The target is ACR, from Rhodobacterales: MPSLWSRLTQFVTAGAGAVVLSLSLSGAVAAETACNPDQISLRGPWGSAQFSIEIADTAEERAQGLMHRASMPRGAGMLFVYDYPQRTAFWMKNTLIPLDMLFIDKSGVVTHIHENAIPGDLTPIEGGDKVFAVLEINGGLAARYGMTEGTQTRHEIFSKFGAIWAC

The starting design is an 88-residue minibinder: MEKIRLDADDPRLEEYGKKFAARHEEAEANAKSEEELYERLEELAEEFKPIRFTEELMKKVMERKADGFHYIPLYAFLPFAELLKEEQ

Here is the predicted structure of the unmutated complex.
Amino acid sequence: MPSLWSRLTQFVTAGAGAVVLSLSLSGAVAAETACNPDQISLRGPWGSAQFSIEIADTAEERAQGLMHRASMPRGAGMLFVYDYPQRTAFWMKNTLIPLDMLFIDKSGVVTHIHENAIPGDLTPIEGGDKVFAVLEINGGLAARYGMTEGTQTRHEIFSKFGAIWAC
Amino acid sequence: MEKIRLDADDPRLEEYGKKFAARHEEAEANAKSEEELYERLEELAEEFKPIRFTEELMKKVMERKADGFHYIPLYAFLPFAELLKEEQ
């Protein structure tokens, strides 16, 4: 579908035909993104941390989660992403490694932390009423870093609703 | 707001589940944008915020519905009365 923009571009080029695709230097207003989509950053009074993440943003991926994984690298995690904030519950069915679960609102703030979820434990873990994302990391790391509720996170998924810590 | 904890045999479980499901469907059908849908769903969730489930009820539903589920969103909890009536 031709757009009005292509007509305006024709006027600007004055018939030169080729849009000058000369690269702007990397500094030319190019603050495109400071965020790596494969990483999530955390900060708070306790300091800062960064994790390499897999994204679970479909119903199938979220349902699978980290089930059946025999191990996960210490600096890795899984970021569960929902379409909108909602009340959630988790459990450790078919999960072989202990996990810390960080429940995150739509602005990127950690609102609840469940430490050391027990492998195979079917006791439901409530995440809260307005959970937009959940970060799962190896059990014990939240305590080791001293992570607290109110921790701010940074990832491109939070831009949709106005991130507290923008990319 | 005073919390209302529902157990598996609470007669209100089916009533609240049907009400939430109908309101959720209405929001999906009537929202004119994704942003409006999310606003409607957040308002609905706030209205049902006092409604909680006992740990036992949540476990029973997750055992029956969530084989393969690592999590269950709120709206999946609300049809629990129907799930609990099904034979295993």

The site of interest combines target strands, including Thr88 to Phe90, with the helical Arg62 to Gln64 and loops bearing Tyr82 to Arg87, Trp91 and Pro124. The starting design has no reliable placement on the target. All structures and outcomes here are computed, not measured, and real binding may differ.

The first trial is M62V/E63S/D67A, which the model suggests hinders recognition of the target. The replacements shorten side chains in the binder's third helix and the following loop. Neither version docks convincingly, so contacts offer no explanation, and the starting design stays.

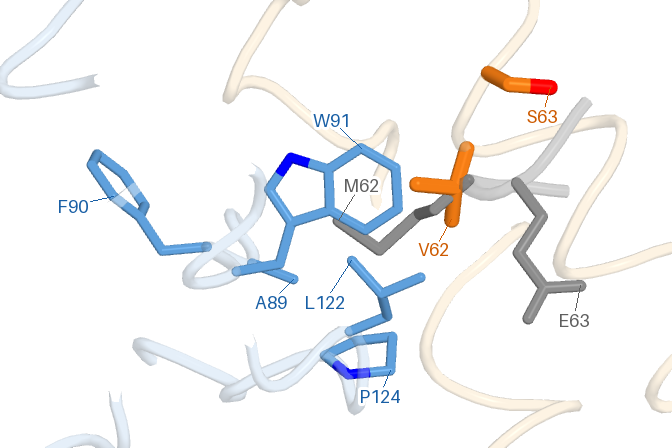
M62V/E63S near target Ala89, Phe90, Trp91 and Pro124, with old side chains gray, new ones orange and target residues blue. Each close-up shows one of several predicted models, with close polar atoms joined by dashes; some don't hold up in repeat predictions, and the text doesn't count them.

In the F69H variant, the predicted interaction is strengthened, and a defined complex appears. In a binder loop, His69 lies against the target's Gly65, Met67, Phe80 and Phe90. It forms backbone hydrogen bonds with target Ala63 and Trp91, and further hydrogen bonds to Glu136 and the Trp91 backbone. Histidine keeps a flat ring but adds nitrogens, which probably satisfy polar groups that phenylalanine cannot. This becomes the best design so far.

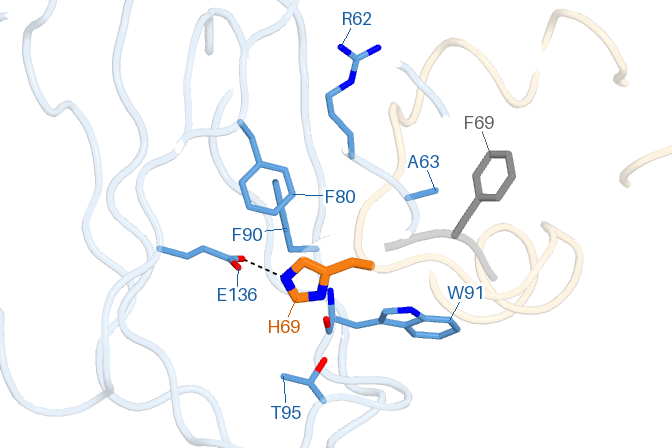
F69H among target Phe80, Phe90, Trp91 and Glu136, with the old binder laid onto the new pose.

With K59V/H70Q/P73L, predicted binding drops and the placement becomes uncertain. The binder's Lys59 had rested on target Pro124, its His70 on Arg62, Tyr82 and Phe90, and its Pro73 on Arg87 and Thr88. Three contact points change together, so none can be singled out.

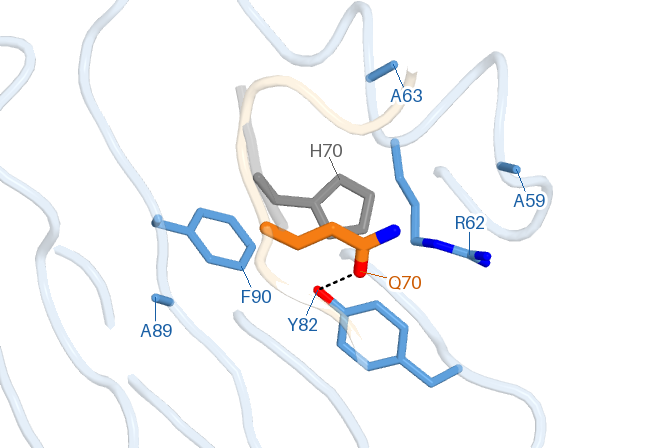
H70Q near target Arg62, Tyr82 and Phe90.

The A45D/K49S/H70Q variant is modelled to bind more favorably than the best design so far. In the second helix, where alanine made no steady contact, Asp45 meets target Gln86 and hydrogen-bonds to the Arg87 backbone. Ser49 keeps a backbone bond to Arg87 but gives up lysine's contact with target Asp129. Gln70 still touches target Arg62 and Phe90, though hydrogen bonds from position 70 to target Tyr82 and from binder Tyr75 to target Tyr84 disappear. The new aspartate bond may outweigh these losses. All three replacements are carried forward, showing that H70Q is tolerated in this company.

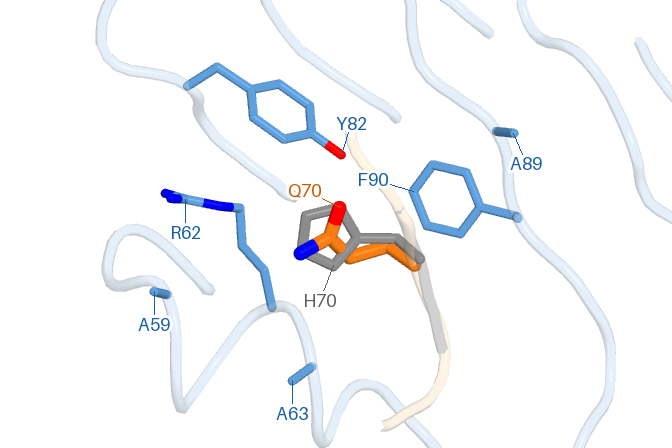
H70Q beside target Arg62, Tyr82, Ala89 and Phe90.

In this binder, E42Q/I51L/E55G sharply reduces predicted binding and leaves no dependable complex. Binder Glu42 had touched target Pro85 and formed a salt bridge with Lys106, which neutral glutamine cannot reproduce. Ile51, in a strand, had bonded through its backbone to target Arg87, while Glu55 only grazed Thr123 and Pro124. Lost charge or a helix loosened by glycine could each contribute.

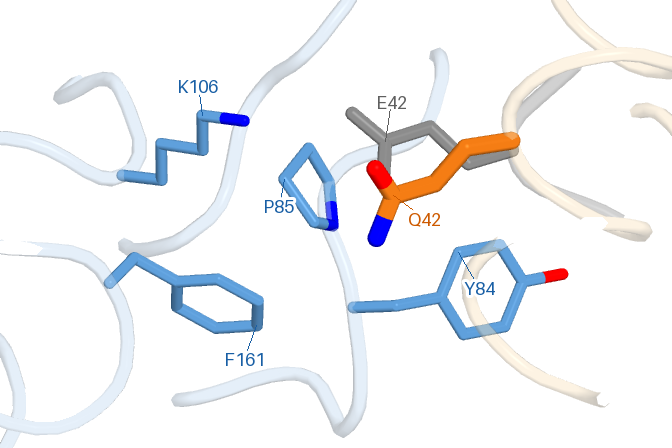
E42Q near target Tyr84, Pro85 and Lys106.

For L41W/E42Q/K59T, computed engagement of the target is greatly reduced. Trp41 lies on target Tyr84 as leucine did, but Gln42 loses the salt bridge to Lys106, and Thr59 only brushes Pro124 and its surroundings. Binder Asp45 also lets go of target Gln86 and Arg87. E42Q is common to this trial and the previous one, which suggests, without proving, that the charge matters.

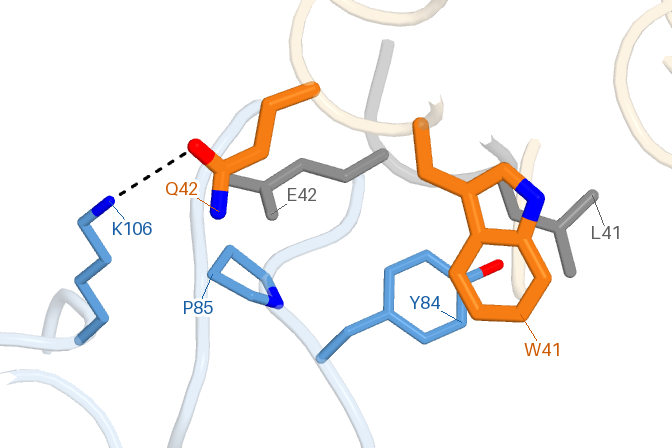
L41W/E42Q with target Tyr84, Pro85 and Lys106.

The model suggests that E42P/E46Y/G68L severely hinders recognition, with no settled placement. The binder loses the glutamates that paired with target Lys106 and Lys130, and the loop glycine whose backbone bonded to target Trp91. Proline may also disturb the second helix, and leucine may restrict the loop.

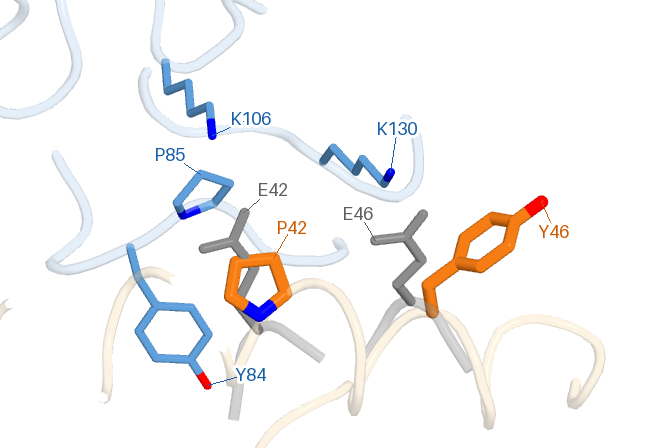
E42P/E46Y near target Tyr84, Pro85, Lys106 and Lys130.

In the L41V/S49N/Q70D variant, the predicted interaction is much weakened, and docking is again uncertain. Previously, binder Leu41 covered target Tyr84, Ser49 bonded to Arg87, and Gln70 lay against Arg62 and Phe90. The shorter valine and aspartate may fail to reach their partners, but their effects cannot be separated.

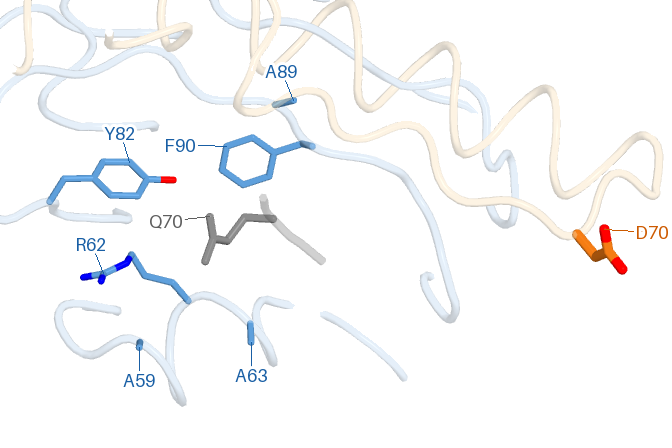
Q70D near target Arg62, Tyr82 and Phe90, with the variant laid onto the earlier design's pose.

With L41E alone, predicted binding drops steeply. Glutamate still touches target Tyr84, so the contacts do not account for the fall. A charged group is plausibly a poor substitute for leucine against an aromatic ring. Together with the tryptophan and valine variants, this hints that both size and hydrophobicity count here.

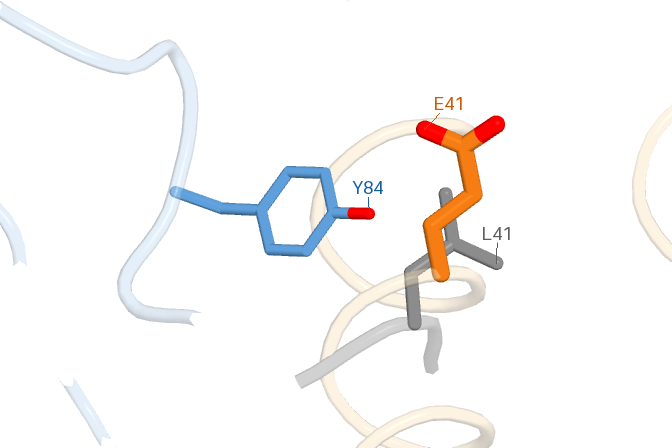
L41E against target Tyr84.

The K3I/I51V/I72T variant is modelled to bind far more favorably than the best design so far. Binder position 3 makes no lasting target contact before or after, and Val51 retains the backbone bond to target Arg87. In the binder loop, Thr72 trades isoleucine's packing against target Tyr82 and Gln86 for a hydrogen bond to Gln86. Binder Gln70 and Tyr75 now hydrogen-bond to target Tyr82 and Tyr84, respectively. A small hydroxyl-bearing residue may suit this polar edge and let its neighbors settle, although the gain belongs to the three replacements jointly. All are carried forward.

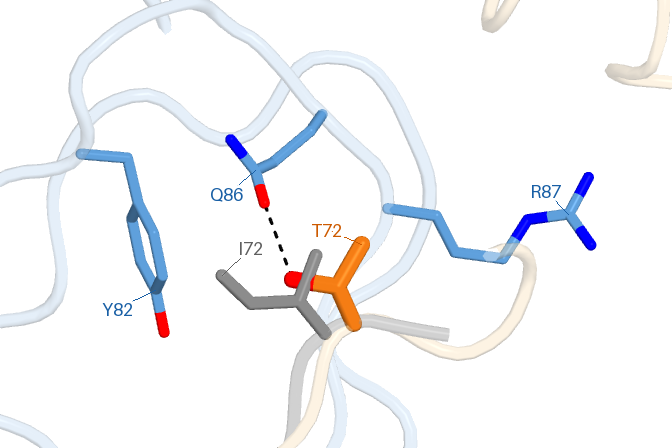
I72T with target Tyr82, Gln86 and Arg87.

In this binder, M58I greatly reduces predicted binding. Methionine in the third helix had rested on target Pro124, and isoleucine touches both Pro124 and Glu126. However, the binder shifts, breaking the hydrogen bonds from its Asp45 to target Arg87 and from its Thr72 to target Gln86. A branched side chain may fit less readily than flexible methionine, so an added local contact comes at a cost elsewhere.

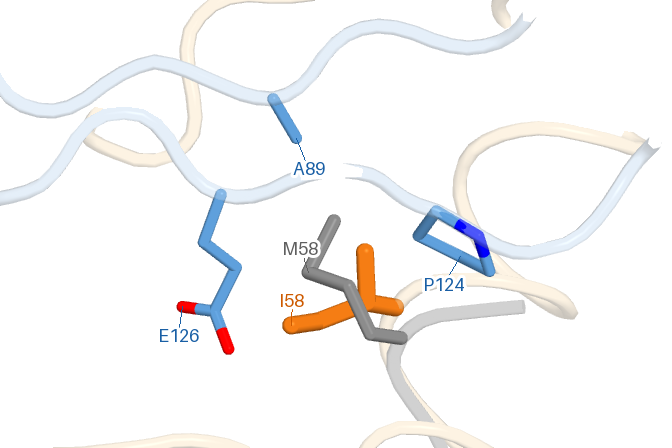
M58I near target Ala89, Pro124 and Glu126.

For H69W, computed engagement is greatly reduced. The histidine's network gives way to glancing contacts with target Ala59, Ala63 and Trp91. The binder moves, and although its Glu55 reaches target Thr123, its Met62 leaves Ala89 and its Gln70 loses the bond to Tyr82. Tryptophan is probably too large for the pocket. Taken with phenylalanine, this suggests that an aromatic ring alone is insufficient.

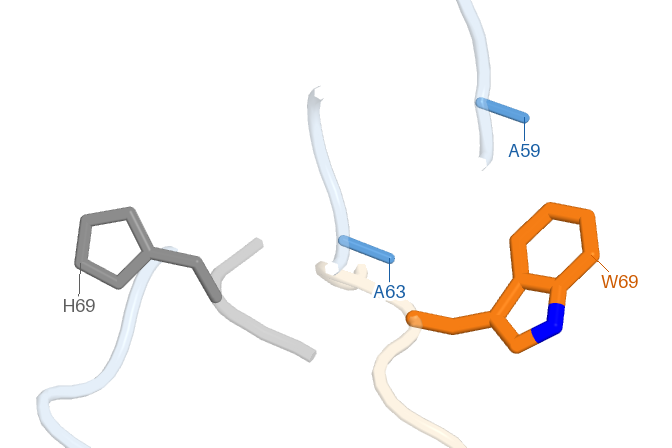
H69W near target Ala59 and Ala63, with the old binder laid onto the new pose.

The model suggests that D67P hinders recognition. Proline sits more fully against target Ala63 than aspartate did, so the contacts do not explain the loss. Aspartate may better support the shape of the binder loop leading into His69.

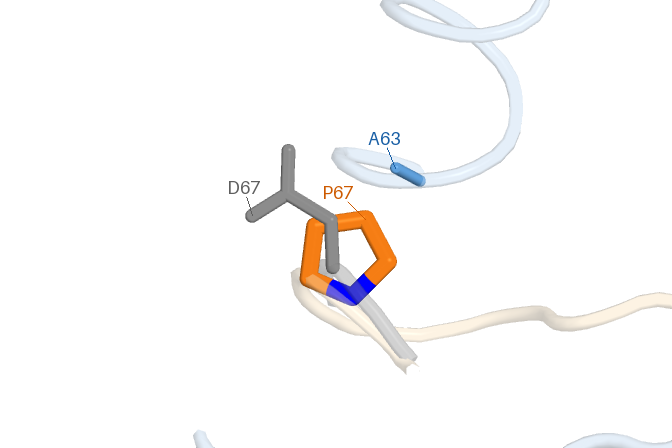
D67P beside target Ala63.

In the A27I/Y71I/Y75E variant, the predicted interaction is much weakened. Binder position 27 has no steady target contact in either form. Ile71 keeps the backbone bond to target Ala89 and adds packing there, but Glu75 loses tyrosine's hydrogen bond to target Tyr84. Binder Thr72 gains contact with target Tyr82 and Gln86, while Pro73 withdraws from Thr88 and Ala89. The start of the fourth helix may be less well seated.

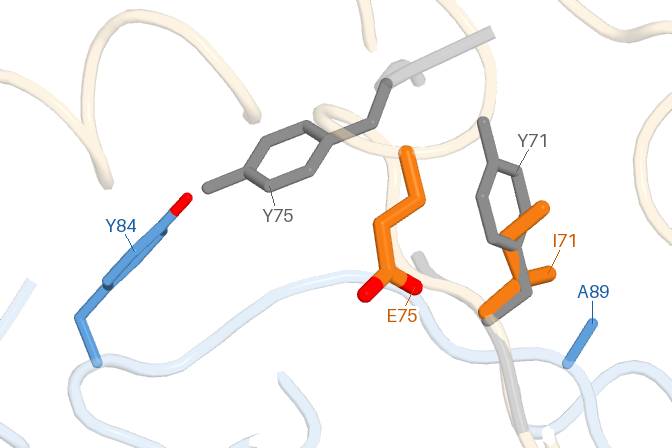
Y71I/Y75E with target Tyr84 and Ala89.

With K59V/Y71I/L74Q, predicted binding drops sharply. Val59 still touches target Pro124 but loses lysine's contact with Leu122, and Ile71 preserves the backbone bond to Ala89. Gln74 only skims target Arg87, where leucine had packed, although binder Tyr75 gains contact with Tyr84. Reduced nonpolar contact at positions 59 and 74 is one possible cause.

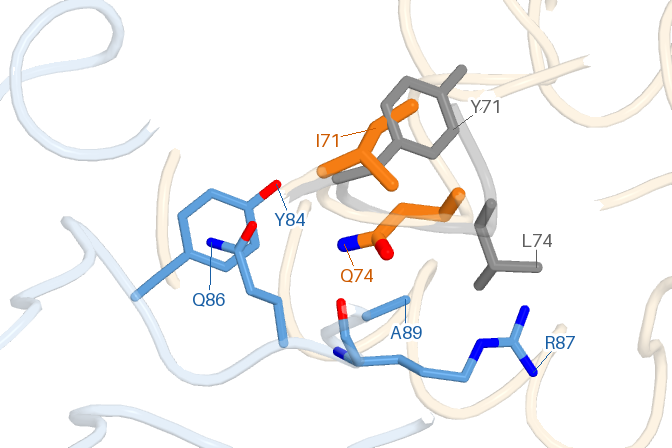
Y71I/L74Q near target Tyr84, Gln86, Arg87 and Ala89.

The M58I/D67P/Y71I variant is modelled to bind far less favorably than the best design so far. Ile58 again reaches target Glu126, Pro67 grazes Lys93, and Ile71 lies against Ala89, which binder Met62 no longer touches. M58I and D67P were each unfavorable alone. Y71I appears only in unfavorable combinations, so its own effect remains unknown.

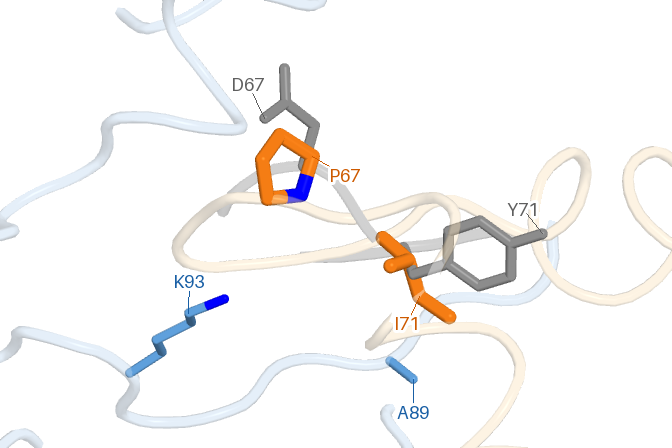
Y71I/D67P with target Ala89 and Lys93.

The best design overall carries K3I/A45D/K49S/I51V/F69H/H70Q/I72T. It is predicted to bind far better than the start, with a confidently modelled interface: MEIIRLDADDPRLEEYGKKFAARHEEAEANAKSEEELYERLEELDEEFSPVRFTEELMKKVMERKADGHQYTPLYAFLPFAELLKEEQ

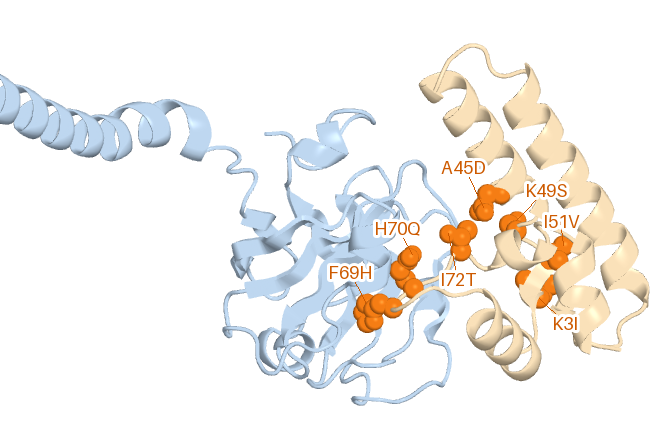
The final complex, with the target pale blue, the binder pale orange and side chains that differ from the start as orange spheres.

The predictions favor a binder anchored by histidine at position 69, compact enough to fit by target Phe80 and Phe90 and polar enough to bond with Glu136 and Trp91. Around it, the binder backbone at 68, 69 and 71 hydrogen-bonds to target Trp91, Ala63 and Ala89, while its backbone at 48, 49 and 51 holds Arg87. Polar side chains at binder positions 70, 72 and 75 address target Tyr82, Gln86 and Tyr84. Acidic residues at 42, 45 and 46 meet target Lys106, the Arg87 backbone and Lys130, and binder Arg52 pairs with Asp129. Nonpolar contact comes from binder Leu41 on target Tyr84, Met58 and Met62 around Pro124, and Pro73 and Leu74 on Arg87.

Single replacements argue against phenylalanine or tryptophan at 69, glutamate at 41, isoleucine at 58 and proline at 67. With less certainty, combined replacements argue against removing the charges at 42 and 46, shortening Lys59, or disturbing positions 73 to 75. Extra packing is not favored in the predictions when it costs the surrounding hydrogen bonds.